The binder covers a face of the target built mostly from strands, with a few loops at its edge. The target is an SSCRP protein, a small, secreted, cysteine-rich protein, from fungi of the class Sordariomycetes.

Target sequence: MHFTSSIAQAILCLSVTVNASIAIGNQIREGKSHFNVAWVEGVSPCQGDVEIALESSKLCNQNFQLNGESYYLVGCTDPNTGYAQKPQRLRRVKDNSLYGTCAPVSKKTINCKGSTHDVVKRYICG

Two basic patches flank a greasier middle on this face. R89 and R91 form one patch, K108 and K121 the other, and T101, A103, V105 and I124 lie between them. One acidic residue, E41, sits near the lysines.

The starting binder is a 75-residue helical minibinder.

Starting sequence: QEMTSEQERELLRLIREREREARKALAAAGLLPADATPEDFAKFLDKNPAANNAFFDTPPSESLPEPFMKIVRAQ

A model of the two together, with the target as the first chain:
């Protein structure tokens, strides 16, 4: 049945999913240490961010947990300049598999009413 | 200067398309298999920091970055 084959092909194509995007950024917190953070795109970082490392620390190769799974960033190129804070890829800790590629986005300050910090978005990975 | 969520998603799509073209170029140069996966490309970049930097230092565009292609051709 040609009709049945076409439907099966469409269903299989729809089951191939792209990973949800993960945003990377930094906290703004007056008078306190600022962390680099991650959150799931579409979820507010004001309550949904997780800490990766202090802004003064290396961003890449630091494990962080988001929604019960651990990740790390790779491809930071120069620890002594802004390039060292330019993650290129996101990998899963469990098997080192590629989660997705990172892209720098226009810096966007997310004002967090009722939170201890605001968040600046800097990258998306997916 | 701020990007919308839709513009950010389009940026990721453009990078993925550029990655597909890079895999084709590397395969044509014999540096990856013809059926190279995104993981194969990622591993190539992990082993080749100069190629990684050349690929990602240029904003996404219609074509592969010339510094990246110089490295591919030099192989």

Its helix 1 ran along the middle, with L11, L12 and I15 against A103, I124 and T101, and E8 paired with K121. From helix 2, E39 and D46 faced the arginines. From helix 3, N52 and F56 reached R89, Q88 and T101. Structures and rankings alike were computed, not measured in a laboratory.

## Trial 1: N52->W

N52 sits on helix 3 of the binder, where its side chain hydrogen-bonded to target R89. The substitution put a large aromatic ring in place of a small polar group. Predicted binding was greatly reduced, and the baseline stayed as it was. The model gave no reliable placement for W52, so its contacts cannot be read. Tryptophan was probably too bulky for a site that had held a compact polar side chain.

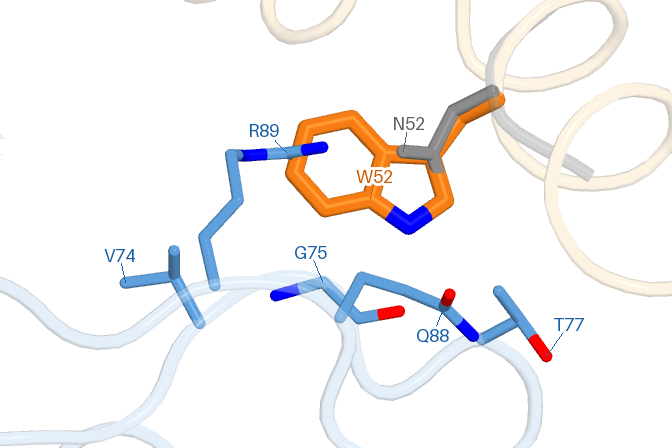
Trial 1, N52->W, laid onto the earlier pose near target V74, G75, T77, Q88 and R89; the old side chain is gray, the new one orange and the target's residues blue. Here and below, any dashes link polar atoms that lie close in one sampled model; some don't hold up in repeat predictions, and the text doesn't count them.

## Trial 2: L64->I

L64 lies in a binder loop and had no steady contact with the target. The substitution exchanged one greasy side chain for another of the same size but different branching. The variant ranked better and became the baseline. I64 did not touch the target either, though N52 now also hydrogen-bonded to the backbone of G75. The contacts do not show how a change at position 64 brought this about.

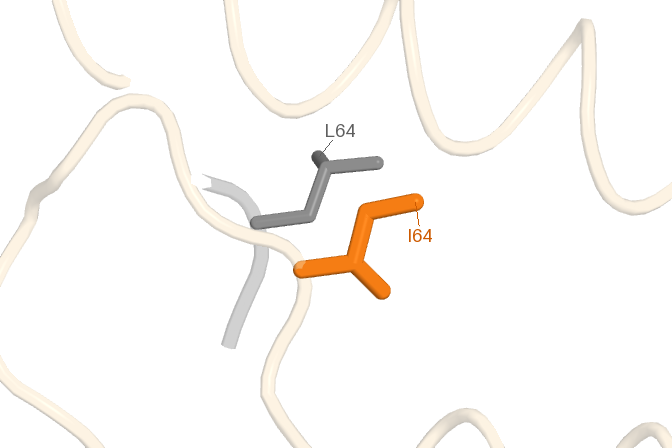
Trial 2, L64->I, with no target residue close enough to be drawn.

## Trial 3: L12->S

On helix 1, L12 rested against target A103 and I124. Serine is smaller and polar. The variant was predicted to bind far worse, so the baseline was kept. No dependable pose emerged for S12. The likely loss is greasy surface that had covered A103 and I124, which a short hydroxyl side chain cannot replace.

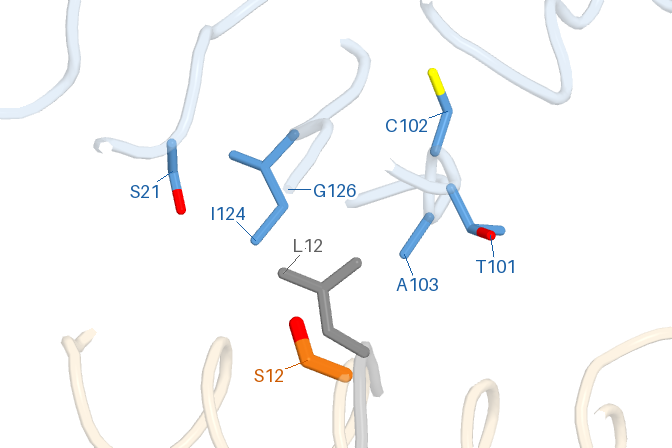
Trial 3, L12->S, laid onto the earlier pose near target S21, T101, C102, A103, I124 and G126.

## Trial 4: A22->L

A22, near the end of helix 1, had no steady contact with the target. Leucine made the side chain larger and greasier. Predicted binding was improved, and the design with L22 became the baseline. L22 itself still met nothing on the target. Elsewhere N52 gained a hydrogen bond to Q88, while E19 lost its packing on T101, A42 its packing on L98, and D46 its salt bridge with R91. On balance these shifts do not account for the gain.

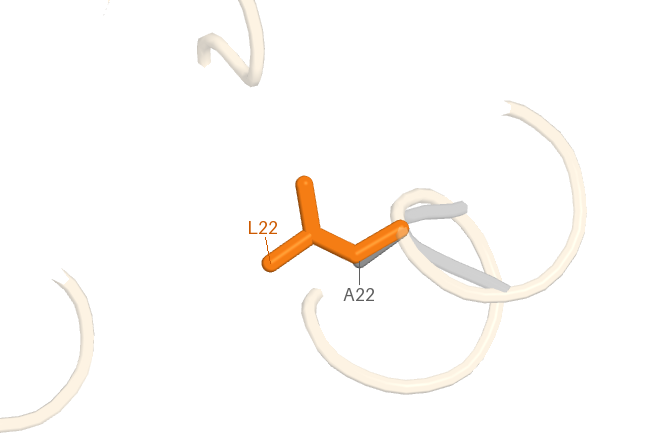
Trial 4, A22->L, with the old binder laid onto the new pose and no target residue close enough to be drawn.

## Trial 5: E8->Y

E8 on helix 1 formed salt bridges with target K108 and K121 and lay against V105 and I124, although it also sat near the like-charged E41. Tyrosine removed the charge and added an aromatic ring. The variant ranked far worse, and the baseline did not change. Y8 had no trustworthy placement. The probable cost was the negative charge that had answered two lysines.

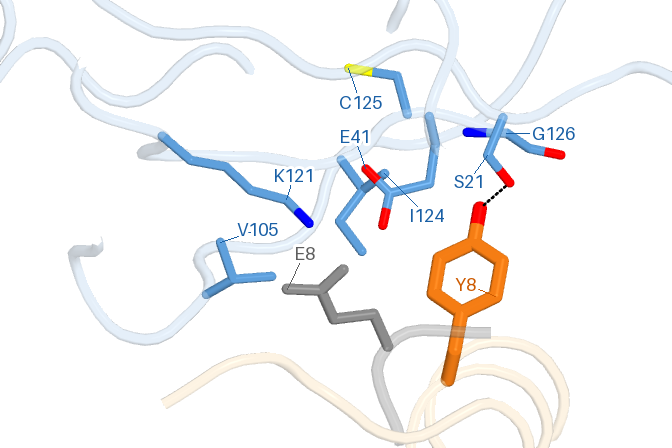
Trial 5, E8->Y, near target S21, E41, V105, K121, I124, C125 and G126.

## Trial 6: I15->L

I15, one helical turn beyond L11, packed on target T101. Leucine kept the greasy character and size but changed the branching. Predicted binding was much reduced, leaving the baseline in place. Here a pose was available: L15 met A103 instead of T101, L12 lost its contact with C125, and E19 lost its hydrogen bond to T101. The site seems sensitive to side-chain shape, not only to greasiness.

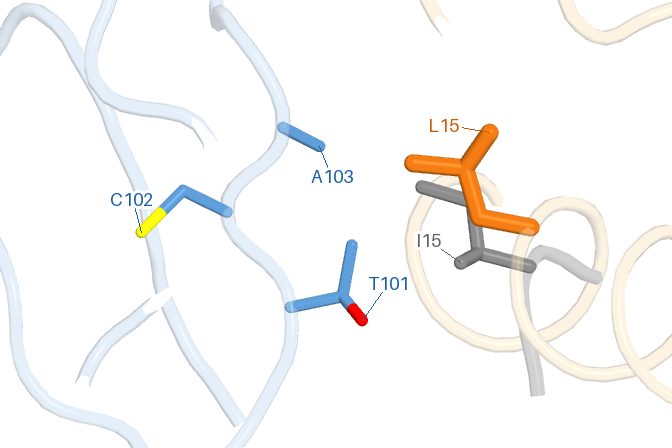
Trial 6, I15->L, near target T101, C102 and A103.

## Trial 7: A42->V/L45->Q/D46->S/N52->Y

Three of these substitutions fell on helix 2 and one on helix 3. A42 lightly touched target R89, R91 and L98, and L45 grazed R89. D46 held a salt bridge with R89, and N52 hydrogen-bonded to Q88 and R89. Together the four changes ranked far worse, and the baseline stood. None of the new side chains could be placed with confidence. Losing D46's negative charge beside the arginines may have contributed, but the trial cannot separate the four.

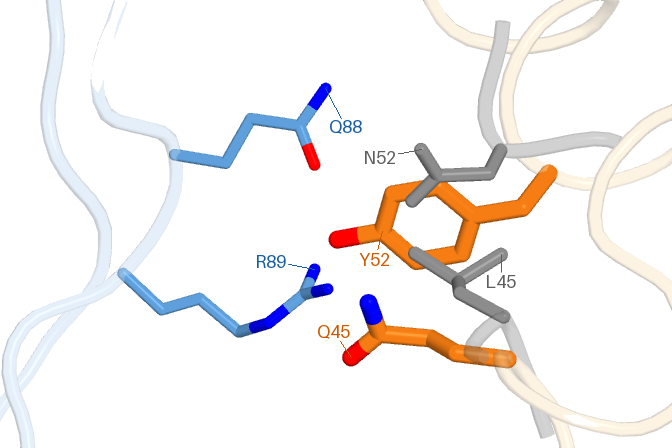
Trial 7, showing N52->Y and L45->Q laid onto the earlier pose near target Q88 and R89.

## Trial 8: E21->A

E21 on helix 1 made no steady contact with the target. Alanine took away both its charge and most of its side chain. Predicted binding was essentially unchanged, and the baseline was retained. A21 also made no contact, which fits a position that plays little direct part in the interface.

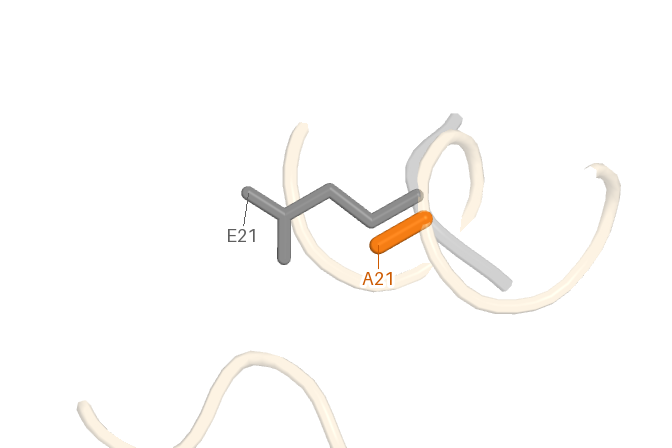
Trial 8, E21->A, with no target residue close enough to be drawn.

## Trial 9: E2->T/M3->A/E8->D/E39->R

This set spanned both basic patches. E2 packed on target K108. M3 lay against V105 and S106, and its backbone hydrogen-bonded to K108. E8 paired with K108 and K121, while E39 paired with R91 and hydrogen-bonded to the backbone of L98. The combination was predicted to bind far worse and was not carried forward. T2 and A3 lost steady contact, D8 kept K121 but not K108, and R39 reached only the backbone of N96. New contacts from T4 to K108 and from R9 to E41 did not make up the difference. Placing R39 near R91 likely replaced attraction with repulsion, though its share of the loss is unknown.

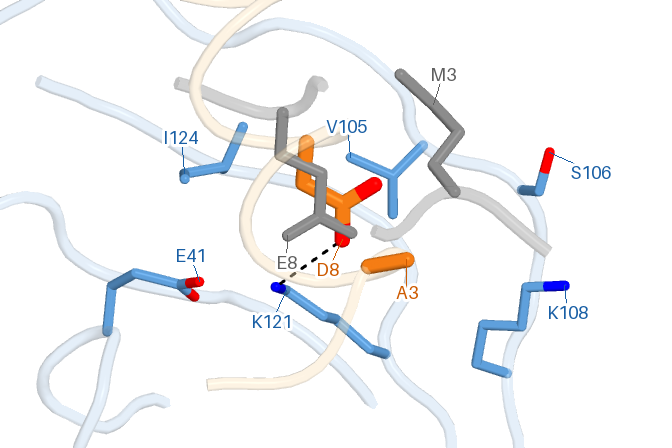
Trial 9, showing E8->D and M3->A near target E41, V105, S106, K108, K121 and I124.

## Trial 10: L45->E

L45 on helix 2 only brushed target R89. Glutamate brought a negative charge close to that arginine. The variant ranked far worse, and the baseline remained. E45 had no reliable pose. Opposite charges alone might have suggested a gain, so the contacts leave this result unexplained.

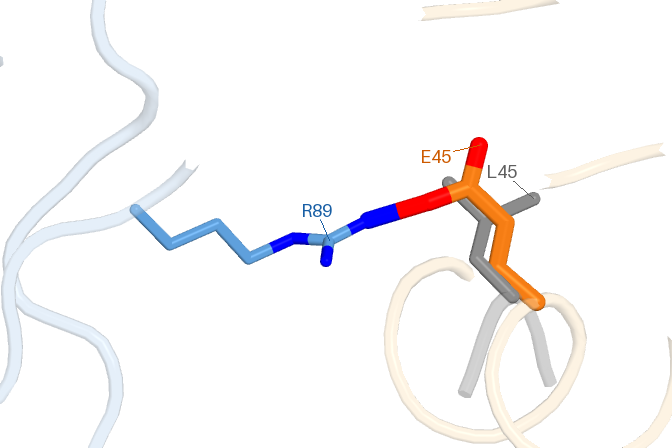
Trial 10, L45->E, near target R89.

## Trial 11: S5->D/E19->D/E39->D/P65->T

S5 and P65 had no steady contact with the target. E19 hydrogen-bonded to T101, and E39 held a salt bridge with R91 and a hydrogen bond to the backbone of L98. The four substitutions together improved predicted binding, and the combined design became the baseline. D5 formed a salt bridge with K108. D39 kept both of E39's bonds and also packed on L98. D19 lost the contact with T101, and T65 touched nothing. D46 now paired with R91 instead of R89, while L12 lost C125 and R16 lost its bond to the backbone of G126. The new charge pair at K108 is a plausible help, but no single substitution can be credited.

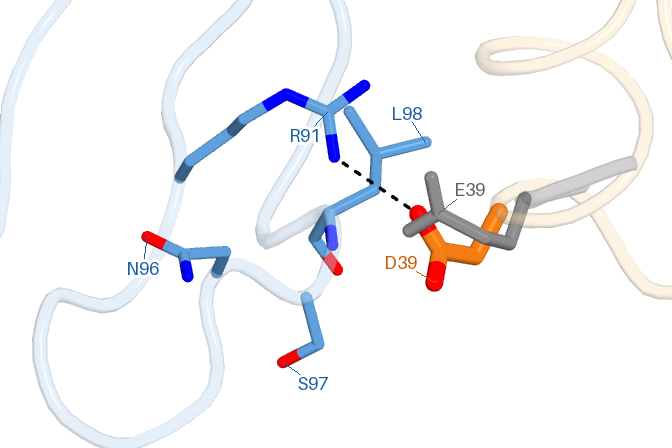
Trial 11, showing E39->D near target R91, N96, S97 and L98.

## Trial 12: A42->P

A42, within helix 2, packed on target R89. Proline is the residue least suited to the middle of a helix. The variant ranked far worse, and the baseline was unchanged. P42 could not be placed reliably. A disturbed helix 2 is the likely reason.

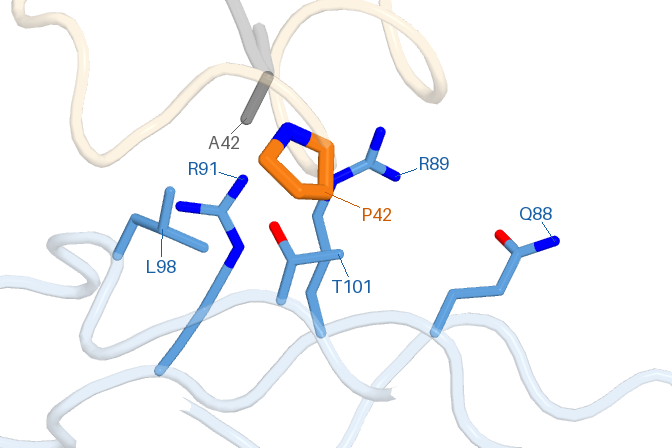
Trial 12, A42->P, laid onto the earlier pose near target Q88, R89, R91, L98 and T101.

## Trial 13: E8->L

E8 still paired with target K108 and K121, packed on V105 and I124, and sat near E41. Leucine is close to glutamate in size but carries no charge. Predicted binding fell sharply, and the baseline was kept. L8 packed on E41 and I124, without either salt bridge. D5 also lost its pairing with K108, and M3 lost S106 and its backbone bond to K108; R16 regained the backbone of G126. Missing charge beside the lysines is the simplest explanation.

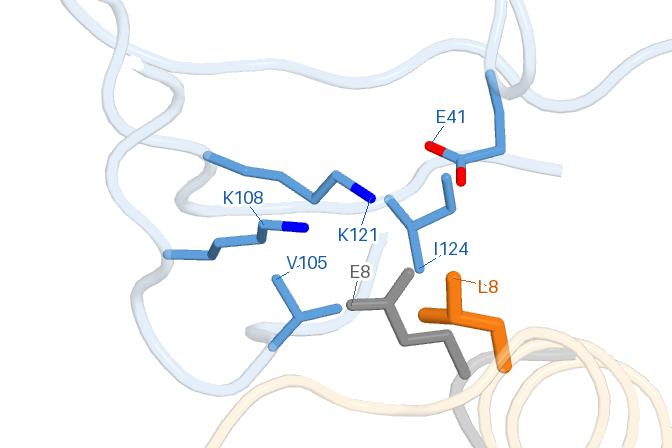
Trial 13, E8->L, near target E41, V105, K108, K121 and I124.

## Trial 14: M3->V/L12->Y/R16->P/A42->D

M3 packed on target V105 and S106 and bonded to K108 through its backbone. L12 packed on I124, R16 came lightly against V18 and G126, and A42 lay on R89. The four-way variant was predicted to bind far worse, so the baseline held. No new side chain had a trustworthy position. Proline in helix 1 could well have disrupted it, but the other three changes may also have done harm.

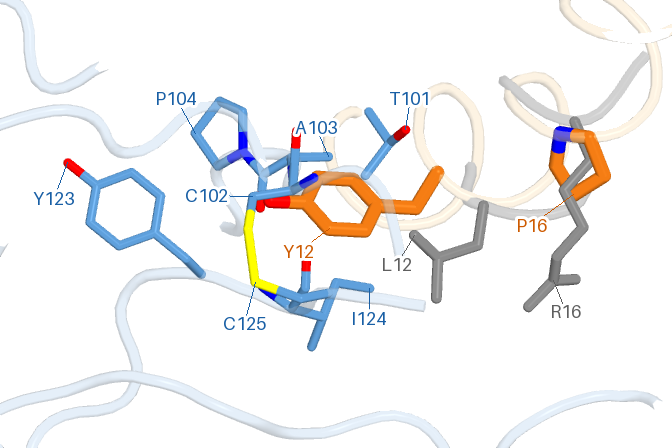
Trial 14, showing L12->Y and R16->P laid onto the earlier pose near target T101, C102, A103, P104, Y123, I124 and C125.

## Trial 15: D46->E

D46 on helix 2 held a salt bridge with target R91. Glutamate has the same charge on a longer side chain. The variant ranked about level with the baseline, which was retained. E46 paired with both R89 and R91, yet the extra pairing brought no predicted gain. Keeping the negative charge probably kept what mattered.

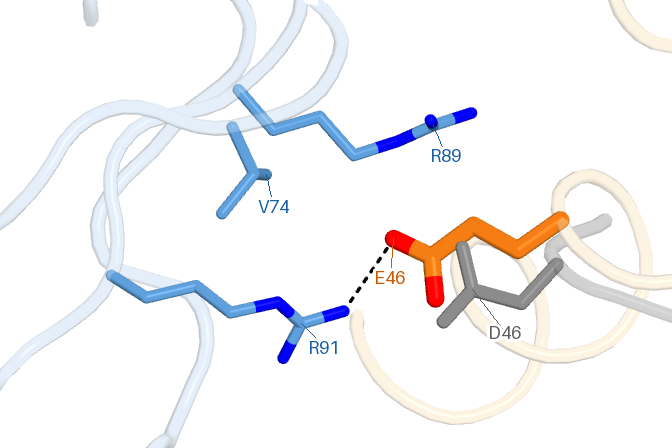
Trial 15, D46->E, near target V74, R89 and R91.

## Trial 16: F56->Q

F56 on helix 3 packed on target Q88, R89 and T101. Glutamine is polar and has no ring. Predicted binding was greatly reduced, and the baseline stayed. Q56 turned to T77, packing on it and hydrogen-bonding to it, while N52 lost its bond to Q88. L12, R16 and A42 gained contacts with A103, the backbone of G126 and L98. Those gains did not offset the likely loss of the broad, greasy aromatic surface.

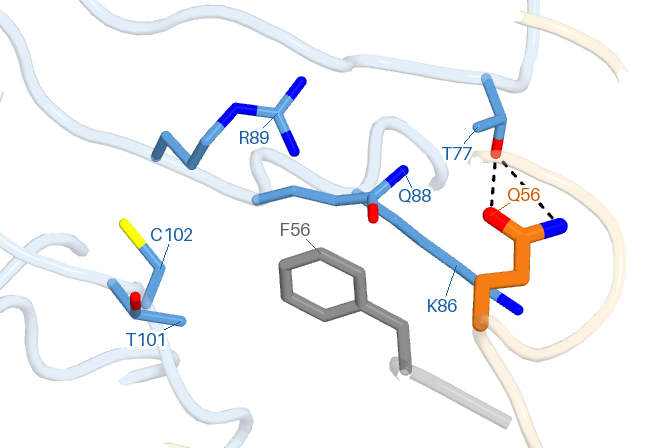
Trial 16, F56->Q, near target T77, K86, Q88, R89, T101 and C102.

## Trial 17: F56->Y

The same phenylalanine, with the same three target neighbors, was next exchanged for tyrosine, which keeps the ring and adds a hydroxyl. The variant ranked far worse, and the baseline did not move. Y56 still packed on Q88 and T101 and hydrogen-bonded to R89. R16 and D46 also gained contacts, with the backbone of G126 and with R89. The contact picture does not explain so large a drop; an added polar group in a greasy setting may be part of it.

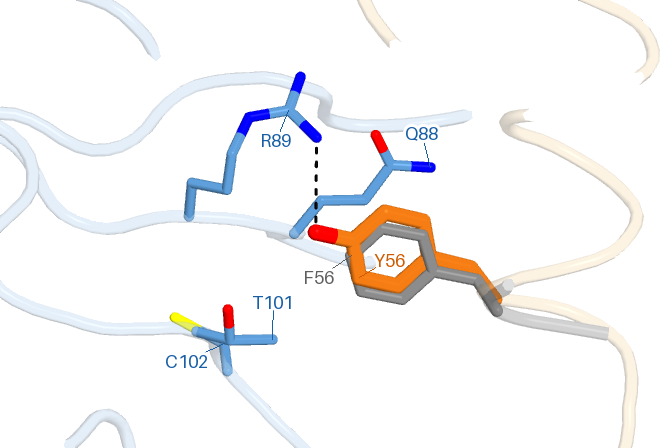
Trial 17, F56->Y, near target Q88, R89, T101 and C102.

## Trial 18: A42->Q

A42 packed on target R89. Glutamine offered a longer, polar side chain at this point on helix 2. The variant was predicted to bind worse, and the baseline was kept. Q42 reached R89, R91 and L98 and hydrogen-bonded to R91, but D39 lost both its salt bridge with R91 and its packing on L98. The larger side chain probably interfered with D39's charge pairing.

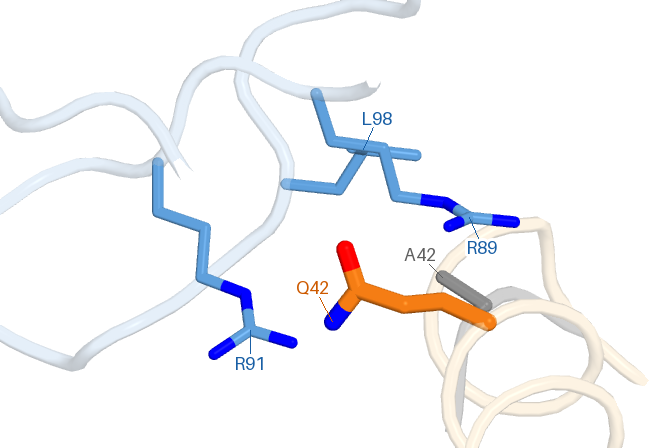
Trial 18, A42->Q, near target R89, R91 and L98.

## Trial 19: E8->W

E8 bridged target K108 and K121 and packed on V105 and I124, with E41 nearby. Tryptophan replaced its charge with a large aromatic side chain. Predicted binding was again far worse, and the baseline stood. W8 had no dependable pose. As with tyrosine and leucine, the lost negative charge is the likely problem.

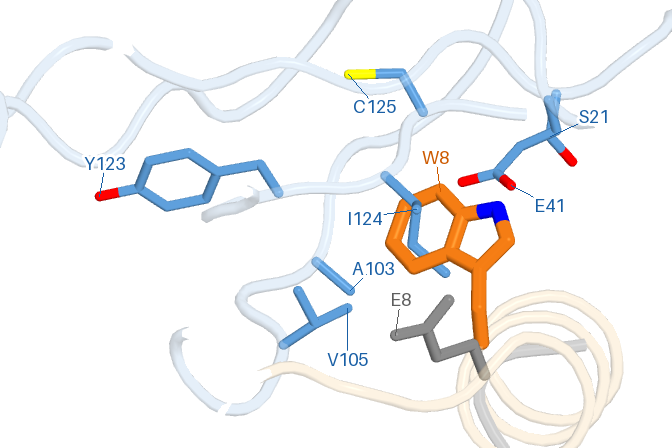
Trial 19, E8->W, laid onto the earlier pose near target S21, E41, A103, V105, Y123, I124 and C125.

## The final design

The best design was the one from trial 11, which combined L64->I, A22->L and S5->D/E19->D/E39->D/P65->T. It ranked far better than the starting design, and its modelled interface was confident.

Final sequence: QEMTDEQERELLRLIRERDRELRKALAAAGLLPADATPDDFAKFLDKNPAANNAFFDTPPSESITEPFMKIVRAQ

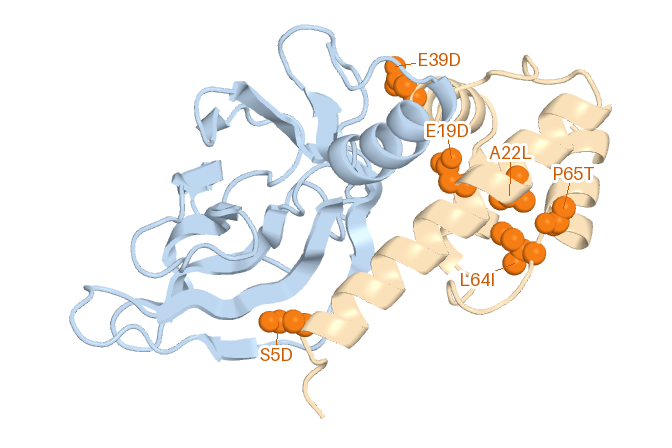
The whole final complex, with the target pale blue, the binder pale orange and the side chains that differ from the start shown as orange spheres.

## What this target wants from a binder

The predictions favor negative charge opposite the target's two basic patches. At position 8, facing K108 and K121, glutamate outranked tyrosine, leucine and tryptophan, despite E41 nearby; aspartate was tried only within a losing group. At position 46, facing R89 and R91, aspartate and glutamate ranked alike. Aspartate at 5 and 39 belonged to an improved group, so their separate value is unproven. Charge must also be well placed, since glutamate at 45 was predicted to be harmful.

The middle favors greasy side chains of particular shapes: leucine at 12, isoleucine at 15 and phenylalanine at 56. Even the close relatives leucine at 15 and tyrosine at 56 ranked far worse. Position 52 favors a compact polar asparagine over tryptophan, and tyrosine there failed only as part of a group.

Position 42 favors small alanine. Proline and glutamine each ranked worse alone, and valine and aspartate did so in groups. Proline within the helices is best avoided, though the evidence in helix 1 comes from a combined trial.

Finally, residues away from the target can still matter. L22 and I64 improved the predictions without touching it, while removing E21's side chain changed little. Such positions are worth testing, even when the contacts cannot say why they help.